# Substitutions in a nanobody against an N-acetyltransferase domain-containing protein

The target is an N-acetyltransferase domain-containing protein from the Terrabacteria group.

Target sequence: MSQAPPIRVEVDGSRQHLEDAARIWAEATAVRDRESEIAPLALSREVIRAALDASPRSLLLVALDESECALGFVAAVPRPASGGDAKPVELTHVGVDPAVWGGGVGSTLLRSTADALRAEGFSRAFLEVYEDNERAVGLYERLGWRPTGAVHPHPRSGRALRDFTLEL

Starting nanobody, numbered sequentially rather than by an antibody scheme: QVQLQESGGGLVQAGGSLRLSCKASGIIVSDYLMTWYRQAPGKERELVALIDGGGISSTVDSVKGRFTISRDNVQNTVYLEMNNLKPEDTAVYYCNAYGWGSRDSYWGQGTQVTVSS

Predicted starting complex, target first:
């Protein structure tokens, strides 16, 4: 029995996988939101690009299979330094291709993201997730992310968004 | 009822400037992904600029450095400041409000921008 197929996670400094990230984001959010239509790909690309352009220290990480097909991505954007966090960073977009959910891609991607953020000197990571997204919440908790206690409604839907944090 | 009303278009010579406005009613602009699109004769409608609820904005490469999107939450209005205009910027410009989670999409009627050489 061979081991699980290798998944490679890399920092995509050239943004060669930005279009793949946009596709994954549009597809994953449609499943999350229970919508039959994906968001427009051009719009998905530009919101991710805007996040990456917010700082020269922003990172795009991609999970790739042996054929260099993108399976997942993270966009990470520094937050302004504040109070007790010298170098905070936010995961503004996290997506895994719905076709490979449950295969360990999400956990591999998030562990490698944490390693890359530590290597860049970030002190603490943050993310927001819908409370009703049980799959994502469960994954983050298993990987050591802890709720901050902050919960706030999404401005349009009223769905509760919960803040999570990870010490790096 | 949601309405987006564009204004500020017109005829301007190359190198000139215009400021487009998109005044919204029936929605709060800071709750939506607000975008500007344009459509030149014979071409597909294309994204120009966006601003999200947190105020993060982006412009596409073809207008980067020349166009700026901004938002005034008190006036419930989104702006597109267009500088150093070129004839290829000639198009009908449309404002759009996009609700990511609901897939709501609202369009204005468009405002014509014509840049003479």
């Amino acid at each position: 029995m061979s081991q699980a197929p290798p998944i490679r996670v890399e920092v995509d400094g050239s943004r060669q996988h930005l279009e793949d990230a946009a596709r994954i984001w549009a597809e994953a959010t449609a499943v999350r939101d229970r919508e039959s239509e994906i968001a427009p790909l051009a719009l998905s690309r530009e919101v991710i690009r805007a996040a990456l352009d917010a700082s020269p220290r922003s990172l795009l990480l991609v999970a790739l299979d042996e054929s260099e097909c993108a399976l997942g991505f993270v966009a990470a954007v520094p937050r302004p330094a504040s109070g007790g966090d010298a170098k905070p960073v936010e995961l503004t977009h996290v997506g895994v291709d719905p076709a490979v959910w449950g295969g360990g891609v999400g956990s591999t991607l998030l562990r490698s993201t944490a390693d890359a953020l530590r290597a860049e000197g970030f002190s603490r990571a943050f993310l927001e997730v819908y409370e009703d997204n049980e799959r994502a919440v469960g994954l983050y908790e298993r990987l050591g992310w802890r709720p901050t206690g902050a919960v706030h409604p999404h401005p349009r839907s009223g769905r509760a968004l919960r803040d999570f944090t990870l010490e790096l | 009822q949601v309405q987006l009303q564009e204004s500020g278009g017109g005829l301007v010579q190359a190198g000139g400037s215009l400021r487009l406005s998109c005044k919204a009613s029936g929605i709060i602009v800071s709750d939506y992904l607000m975008t500007w699109y344009r459509q030149a004769p014979g071409k597909e409608r294309e994204l120009v600029a966006l601003i999200d609820g947190g105020g993060i904005s982006s412009t596409v490469d073809s207008v980067k450095g020349r166009f700026t999107i901004s938002r005034d939450n008190v006036q419930n209005t989104v702006y597109l400041e267009m500088n150093n205009l070129k004839p290829e910027d000639t198009a009908v410009y449309y404002c759009n409000a996009y609700g990511w989670g609901s897939r709501d999409s609202y369009w204005g009627q468009g405002t014509q921008v014509t840049v003479s050489s």

All structures and binding effects described here are computed predictions, and none has been measured in an experiment.

## I56W

Ile56, in the binder's CDR2, rests against a single target residue, Ala50. Replacing it with tryptophan is predicted to boost binding, and this mutant becomes the incumbent.

Trp56 keeps that contact and adds the target's Ala51 and Ala54 on the helix, plus Val77 and Thr92 on nearby strands. Alanines leave room for a broad ring, so the gain probably comes from covering more of this largely nonpolar patch.

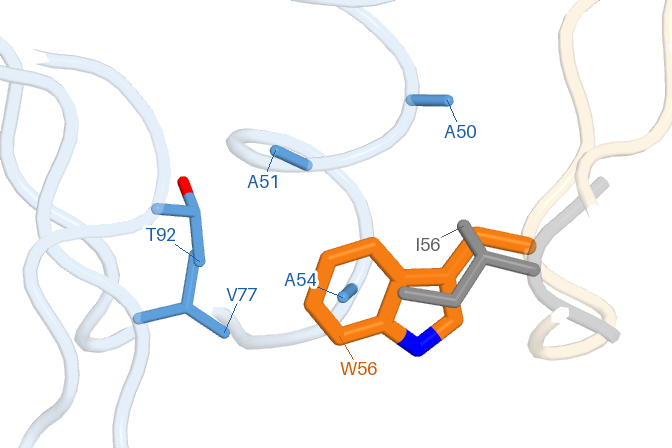
I56W with target Ala50, Ala51, Ala54, Val77 and Thr92, showing the old side chain in gray, the new in orange and target residues in blue. Dashes in these pictures mark polar contacts in a single prediction; the text goes by what most predictions agree on, which may be fewer bonds.

## L50R and W100M

The binder's Leu50 lies against target Glu46 and Val47. Trp100, in CDR3, touches target Trp25, Ala39, Leu43, Ser44 and Val47 and hydrogen-bonds to Thr29. With both replaced, the mutant comes out far behind in the prediction.

No reliable bound structure emerges. Burying a charge beside a valine could be costly, as could losing the large ring, but the two effects cannot be separated.

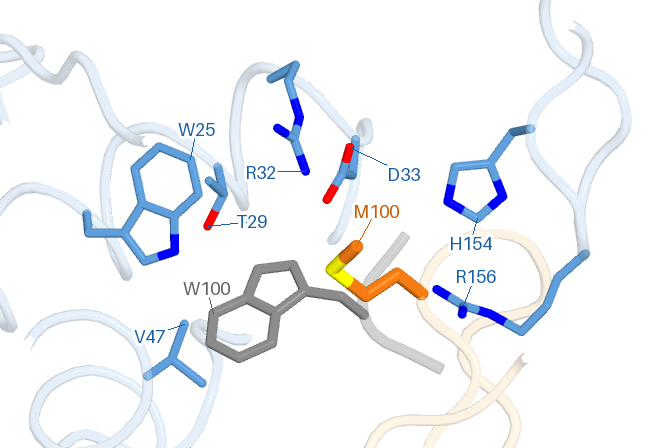
W100M laid onto the incumbent's pose, with target residues including Trp25, Thr29 and Val47.

## Y98W

Tyr98, in CDR3, contacts the target's Ala39, Pro40 and Leu43. The tryptophan mutant is expected to be a much weaker binder, so the incumbent stays.

The model cannot place this mutant with confidence. The larger ring may be hard to accommodate in this particular design, though the contacts do not explain so large a loss.

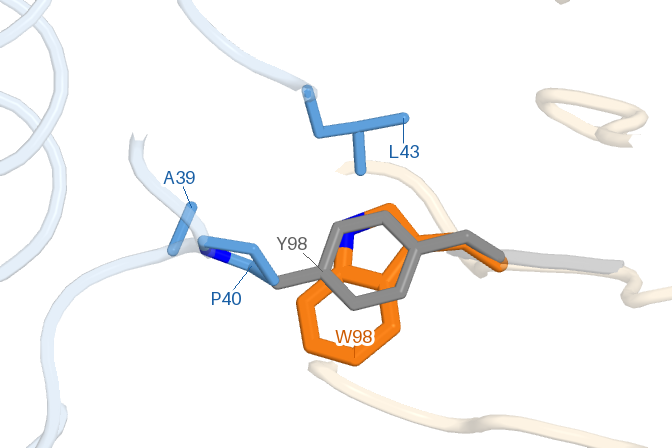
Y98W superimposed on the incumbent's pose beside target Ala39, Pro40 and Leu43.

## Y32A and S58T

Tyr32, in CDR1, leans on target Arg156. Ser58, in CDR2, hydrogen-bonds to target Glu46 and sits against both it and Ala50. Together these substitutions are predicted to diminish binding sharply.

The mutant's binding geometry is uncertain. Alanine removes the ring that meets the arginine, while threonine keeps a hydroxyl but adds a methyl that might crowd the helix. Either could be responsible.

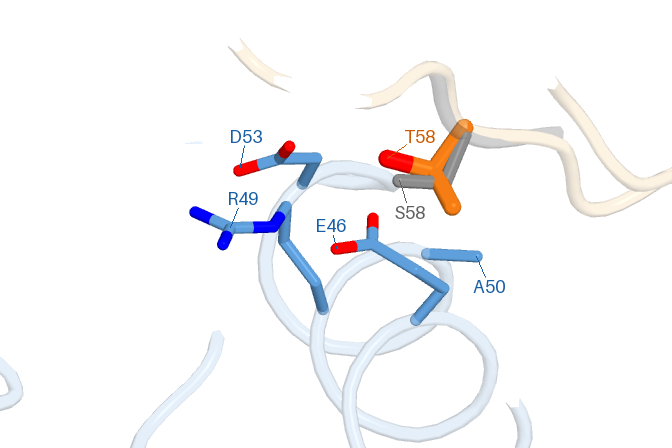
S58T placed on the incumbent's pose near target Glu46, Arg49, Ala50 and Asp53.

## L50F and Y98T

This mutant enlarges the binder's Leu50, which meets target Glu46 and Val47, and shrinks its Tyr98, which meets target Ala39, Pro40 and Leu43. In the prediction it falls far behind the incumbent, which still carries only I56W.

There is no dependable complex to inspect. Phenylalanine may be too bulky against the helix, or threonine too short to replace the tyrosine's contacts.

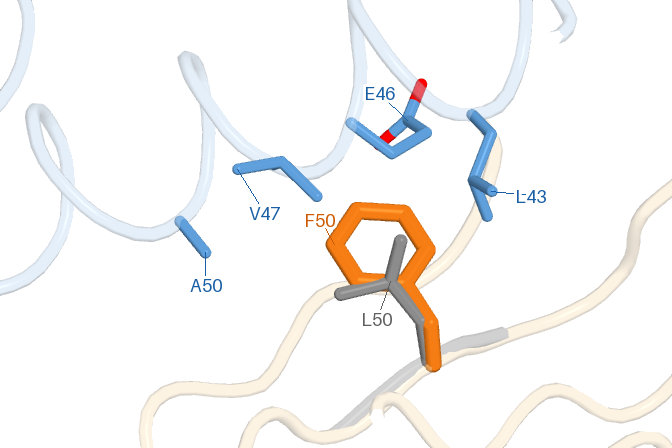
L50F laid onto the incumbent's pose with target Leu43, Glu46, Val47 and Ala50.

## D52Y and G54R

Neither Asp52 nor Gly54, both in CDR2, has a consistent contact with the target. The double mutant is expected to be a stronger binder, and both substitutions are carried forward.

Tyr52 rests on target Val47 and hydrogen-bonds to its backbone. Arg54 forms a salt bridge with target Glu90, although it also approaches the like-charged Arg79. These gains apparently outweigh a few losses elsewhere, including the salt bridge from binder Arg103 to target Asp33. Neither substitution can be credited alone.

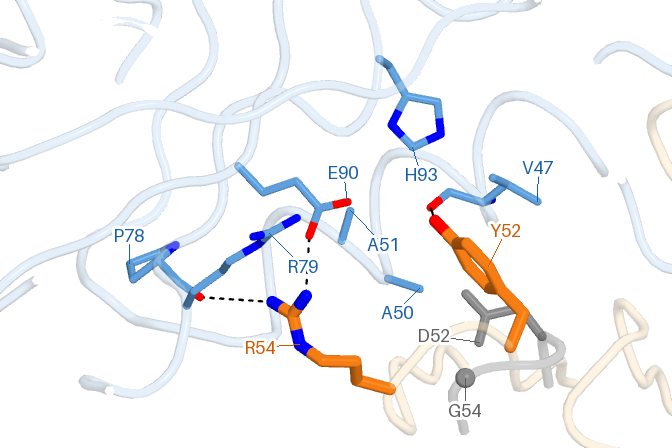
D52Y and G54R among target residues including Val47, Arg79 and Glu90.

## W100Y

In the new incumbent, Trp100 touches the target's Trp25, Ala39, Leu43 and Val47. Tyrosine in its place leaves predicted binding about the same, and tryptophan is retained.

The smaller ring only grazes target Trp25, Asp33, Ala39, Ser44 and Val47. Another aromatic residue seems acceptable here, although the contacts do not show why looser packing costs so little.

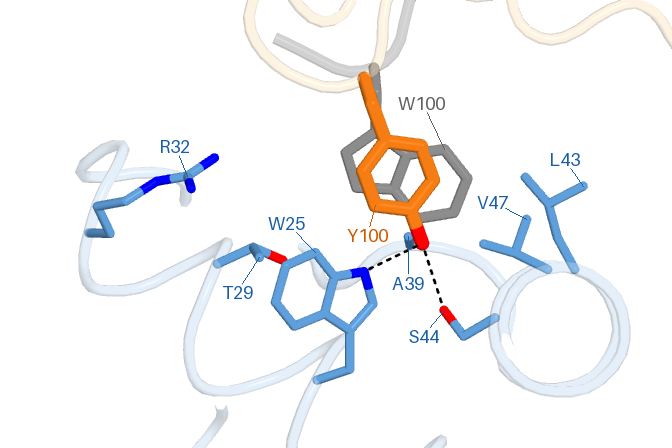
W100Y with target residues including Trp25, Ala39, Leu43 and Val47.

## D31T and R54E

Asp31, in CDR1, contacts target Pro155, while binder Arg54 pairs with target Glu90 near Arg79. Changing both is predicted to diminish binding greatly, and the mutant is dropped.

Its placement on the target is unreliable. Reversing the charge at position 54 would replace attraction to Glu90 with repulsion, a plausible cause, but D31T may also contribute.

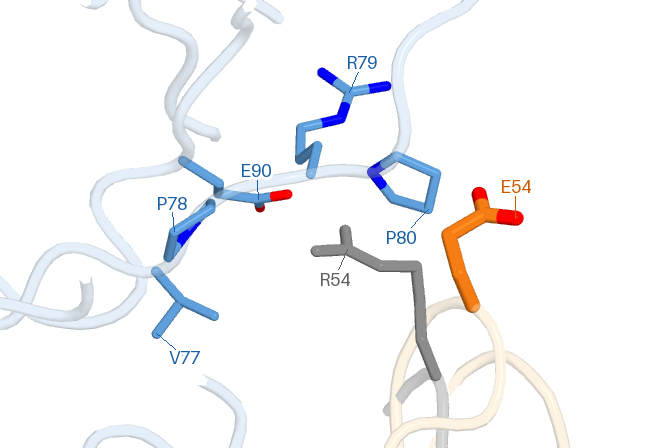
R54E with target Val77, Pro78, Arg79, Pro80 and Glu90.

## W56Y and R103G

The binder's Trp56 covers the alanine-rich patch, and Arg103, in CDR3, lies against target Glu35. This mutant comes out about level in the prediction and is not adopted.

Tyr56 reaches the same target residues as tryptophan, while Gly103 only brushes Glu35. Elsewhere, binder Arg54 gains packing against target Arg79, and binder Trp100 loses it against Trp25 and Leu43. The patch appears to accept either aromatic ring.

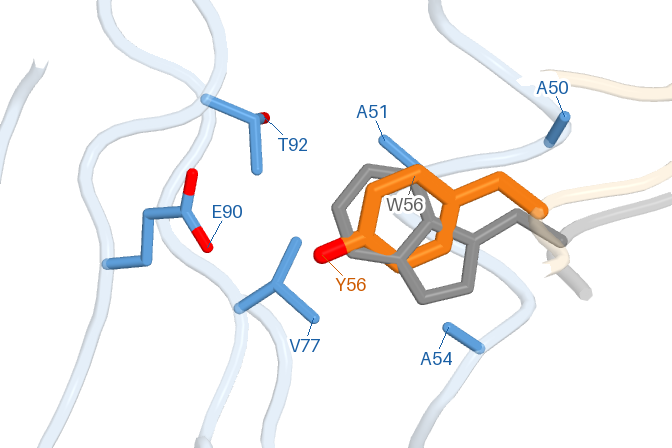
W56Y with target Ala50, Ala51, Ala54, Val77, Glu90 and Thr92.

## R103W

Here the binder's Arg103, next to target Glu35, changes alone. Predicted binding is essentially unchanged, so arginine stays.

Trp103 contacts target Ser157 instead, and binder Ser102 picks up a hydrogen bond to Glu35, while Trp100 loses its contact with target Leu43. Position 103 seems to trade one modest interaction for another.

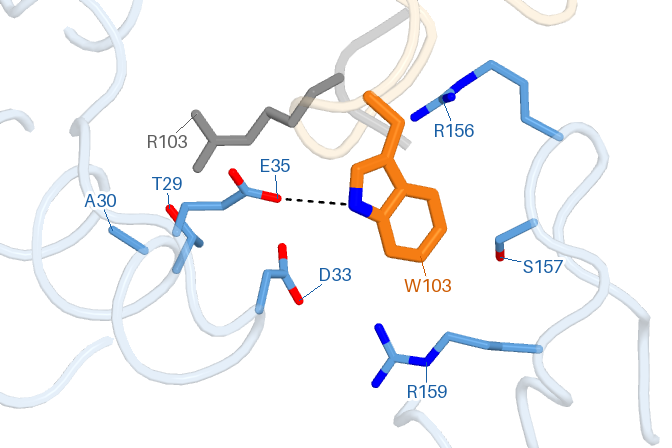
R103W with target residues including Asp33, Glu35, Arg156 and Ser157.

## Y98W and S102D

Within CDR3, Tyr98 now rests only on target Leu43, and Ser102 on target Arg156. The mutant is expected to bind about as well as the incumbent, which remains in place.

Trp98 keeps the Leu43 contact. Binder Asp102 and Arg103 form salt bridges with target Arg156 and Glu35 respectively, while binder Trp100 loses Leu43. Salt bridges often yield little because their charges must give up water, which may apply here. Trp98 was very costly earlier, so its effect appears to depend on the surrounding sequence.

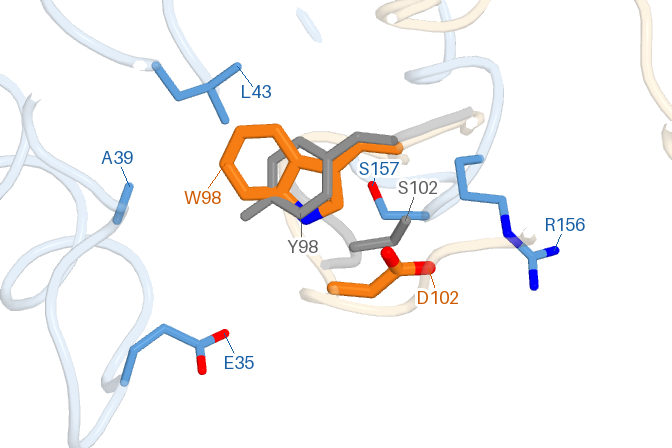
Y98W and S102D with target Glu35, Ala39, Leu43, Arg156 and Ser157.

## Y98W and G99L

The binder's Tyr98 contacts target Leu43, and its neighbor Gly99 hardly reaches target Arg156. Substituting both puts the mutant ahead in the prediction, making it the incumbent.

Trp98 still meets Leu43, and Leu99 settles against target His154 and Pro155. Binder Trp100 gains a hydrogen bond to target Thr29 and a backbone hydrogen bond to His154. Leucine offers nonpolar surface and is less flexible than glycine, so it may both fill space and steady CDR3. It is not tested alone, however, so the gain belongs to the pair.

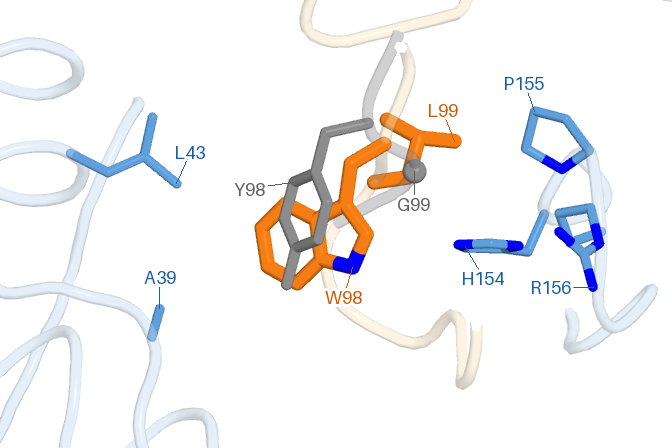
Y98W and G99L with target Ala39, Leu43, His154, Pro155 and Arg156.

## D31R and S57A

The binder's Asp31 and Ser57 make only glancing contact with target Pro155 and Ala50, respectively. This mutant is expected to be a weaker binder and is set aside.

Both new side chains remain just as peripheral, and binder Asp104 even gains a salt bridge to target Arg156. The contacts do not account for the decline.

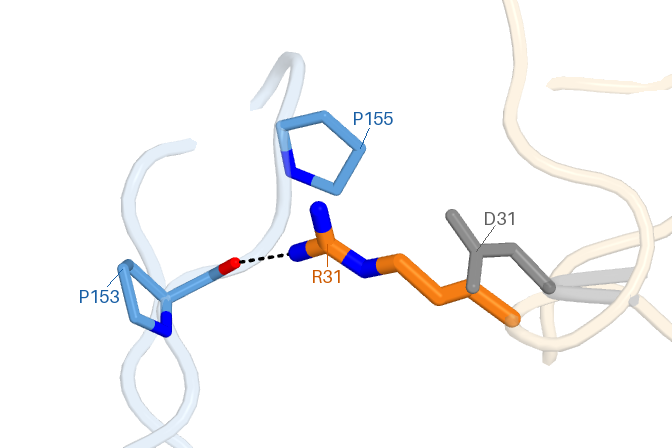
D31R beside target Pro153 and Pro155.

## T35W and S58L

Thr35, in CDR1, skims target Leu43, while binder Ser58 hydrogen-bonds to target Glu46 beside Ala50. The prediction puts this mutant far behind the incumbent.

No convincing bound arrangement is found. Leucine cannot supply the serine's hydrogen bond, and tryptophan may need more room than position 35 offers.

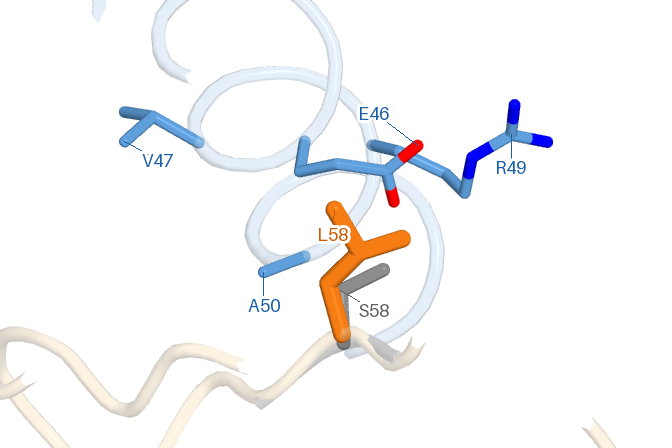
S58L superimposed on the incumbent's pose with target Glu46, Val47, Arg49 and Ala50.

## T59I

Thr59, in CDR2, has only a faint contact with target Glu46. Isoleucine makes no appreciable difference to predicted binding and is not kept.

It touches Glu46 just as lightly, suggesting that this side chain contributes little. The hydrogen bond from binder Trp100 to target Thr29 disappears without evident cost.

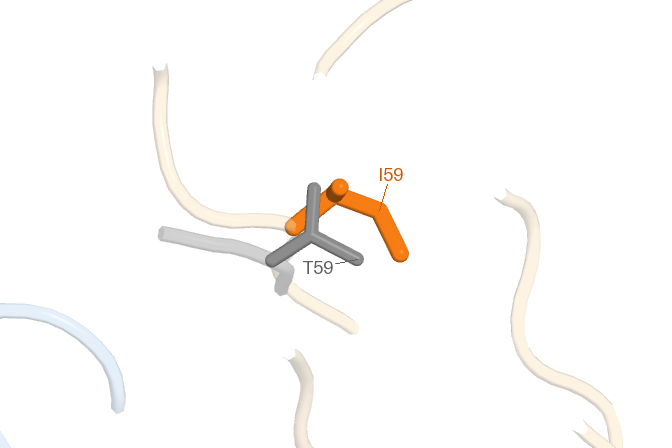
T59I, with no target residue near enough to be drawn.

## Y32F and Y52A

The binder's Tyr32 lies against target Arg156, and its Tyr52 both touches target Val47 and hydrogen-bonds to that residue's backbone. These substitutions are predicted to diminish binding severely, so both tyrosines stay.

The modelled complex is too uncertain to read. Position 32 loses only a hydroxyl, whereas position 52 loses ring and hydroxyl together. That makes Y52A the likelier cause, though this is not established.

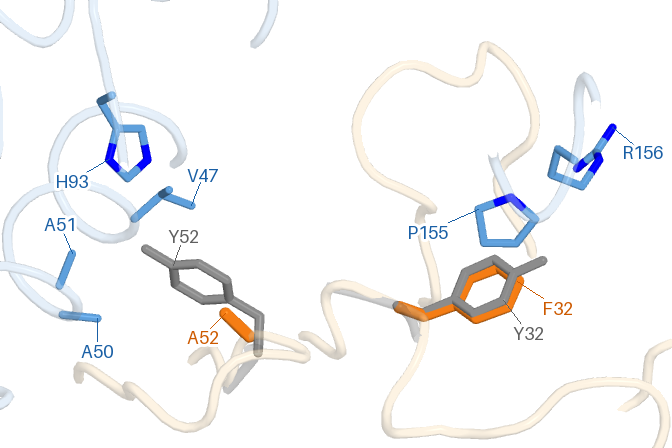
Y32F and Y52A laid onto the incumbent's pose, with target residues including Val47, His93 and Arg156.

## S58Q and W98I

Binder Ser58 contacts target Glu46 and Ala50, hydrogen-bonding to the former, and binder Trp98 rests on target Leu43. With both changed, the nanobody is expected to be a far weaker binder, and the incumbent stands.

The model settles on no trustworthy pose. Glutamine can form hydrogen bonds but may be too long for the serine's place, and branched isoleucine may substitute poorly for a flat ring.

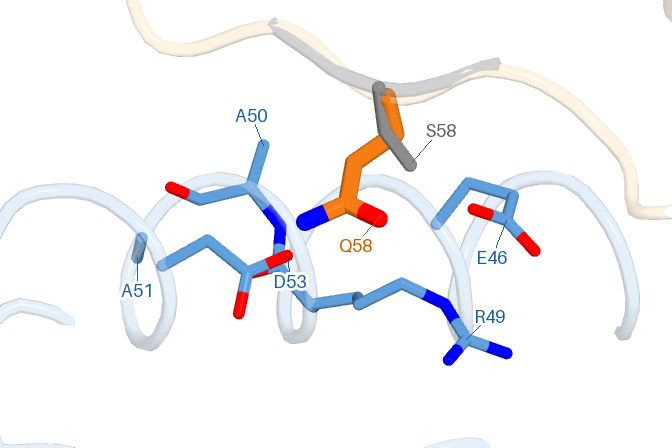
S58Q placed on the incumbent's pose near target Glu46, Arg49, Ala50, Ala51 and Asp53.

## The final design: D52Y, G54R, I56W, Y98W and G99L

The best design carries these five substitutions. It comes out far ahead of the starting nanobody in the prediction, and its interface is modelled with confidence.

Final sequence: QVQLQESGGGLVQAGGSLRLSCKASGIIVSDYLMTWYRQAPGKERELVALIYGRGWSSTVDSVKGRFTISRDNVQNTVYLEMNNLKPEDTAVYYCNAWLWGSRDSYWGQGTQVTVSS

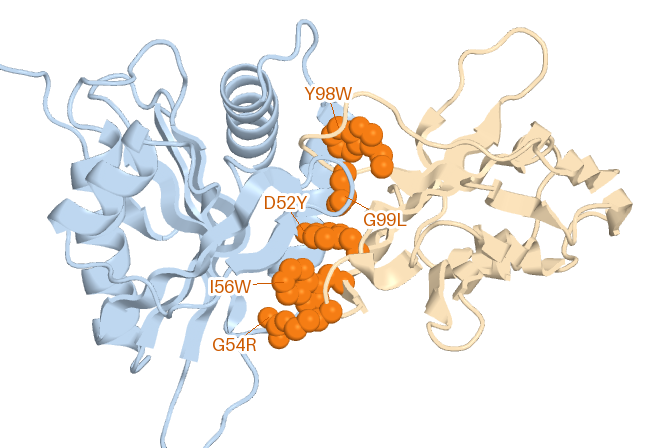
The whole final complex, with the target in pale blue, the binder in pale orange and side chains that differ from the start as orange spheres.

## What this target wants from a binder

The predictions favor broad nonpolar coverage of the target's helical surface from Ala42 to Ala54. Binder position 56 suits tryptophan or tyrosine, spanning the alanines and neighboring strands. Binder leucines 33, 47 and 50 cover the area around target Leu43, Glu46 and Val47. CDR2 adds polar anchors: Tyr52 to the backbone of target Val47 and Arg54 to target Glu90, favored as a pair, and the small Ser58 to target Glu46.

In CDR3, the predictions favor Trp98 together with Leu99, reaching target Leu43, His154 and Pro155, followed by tryptophan or tyrosine at position 100 near target Trp25. Binder Tyr32 and Tyr106 both engage target Arg156. Binder positions 59 and 103 tolerate the changes tried but offer no predicted gain.

The predictions argue against enlarging the binder's Ser58 or Thr35, putting arginine or phenylalanine at 50, stripping the rings from 32, 52, 98 or 100, making 54 acidic, or replacing Asp31. Each of these warnings comes from double mutants, so individual blame is uncertain. Trp98 also calls for care, since it is predicted to be acceptable only in designs that have Tyr52, Arg54 and a second CDR3 substitution.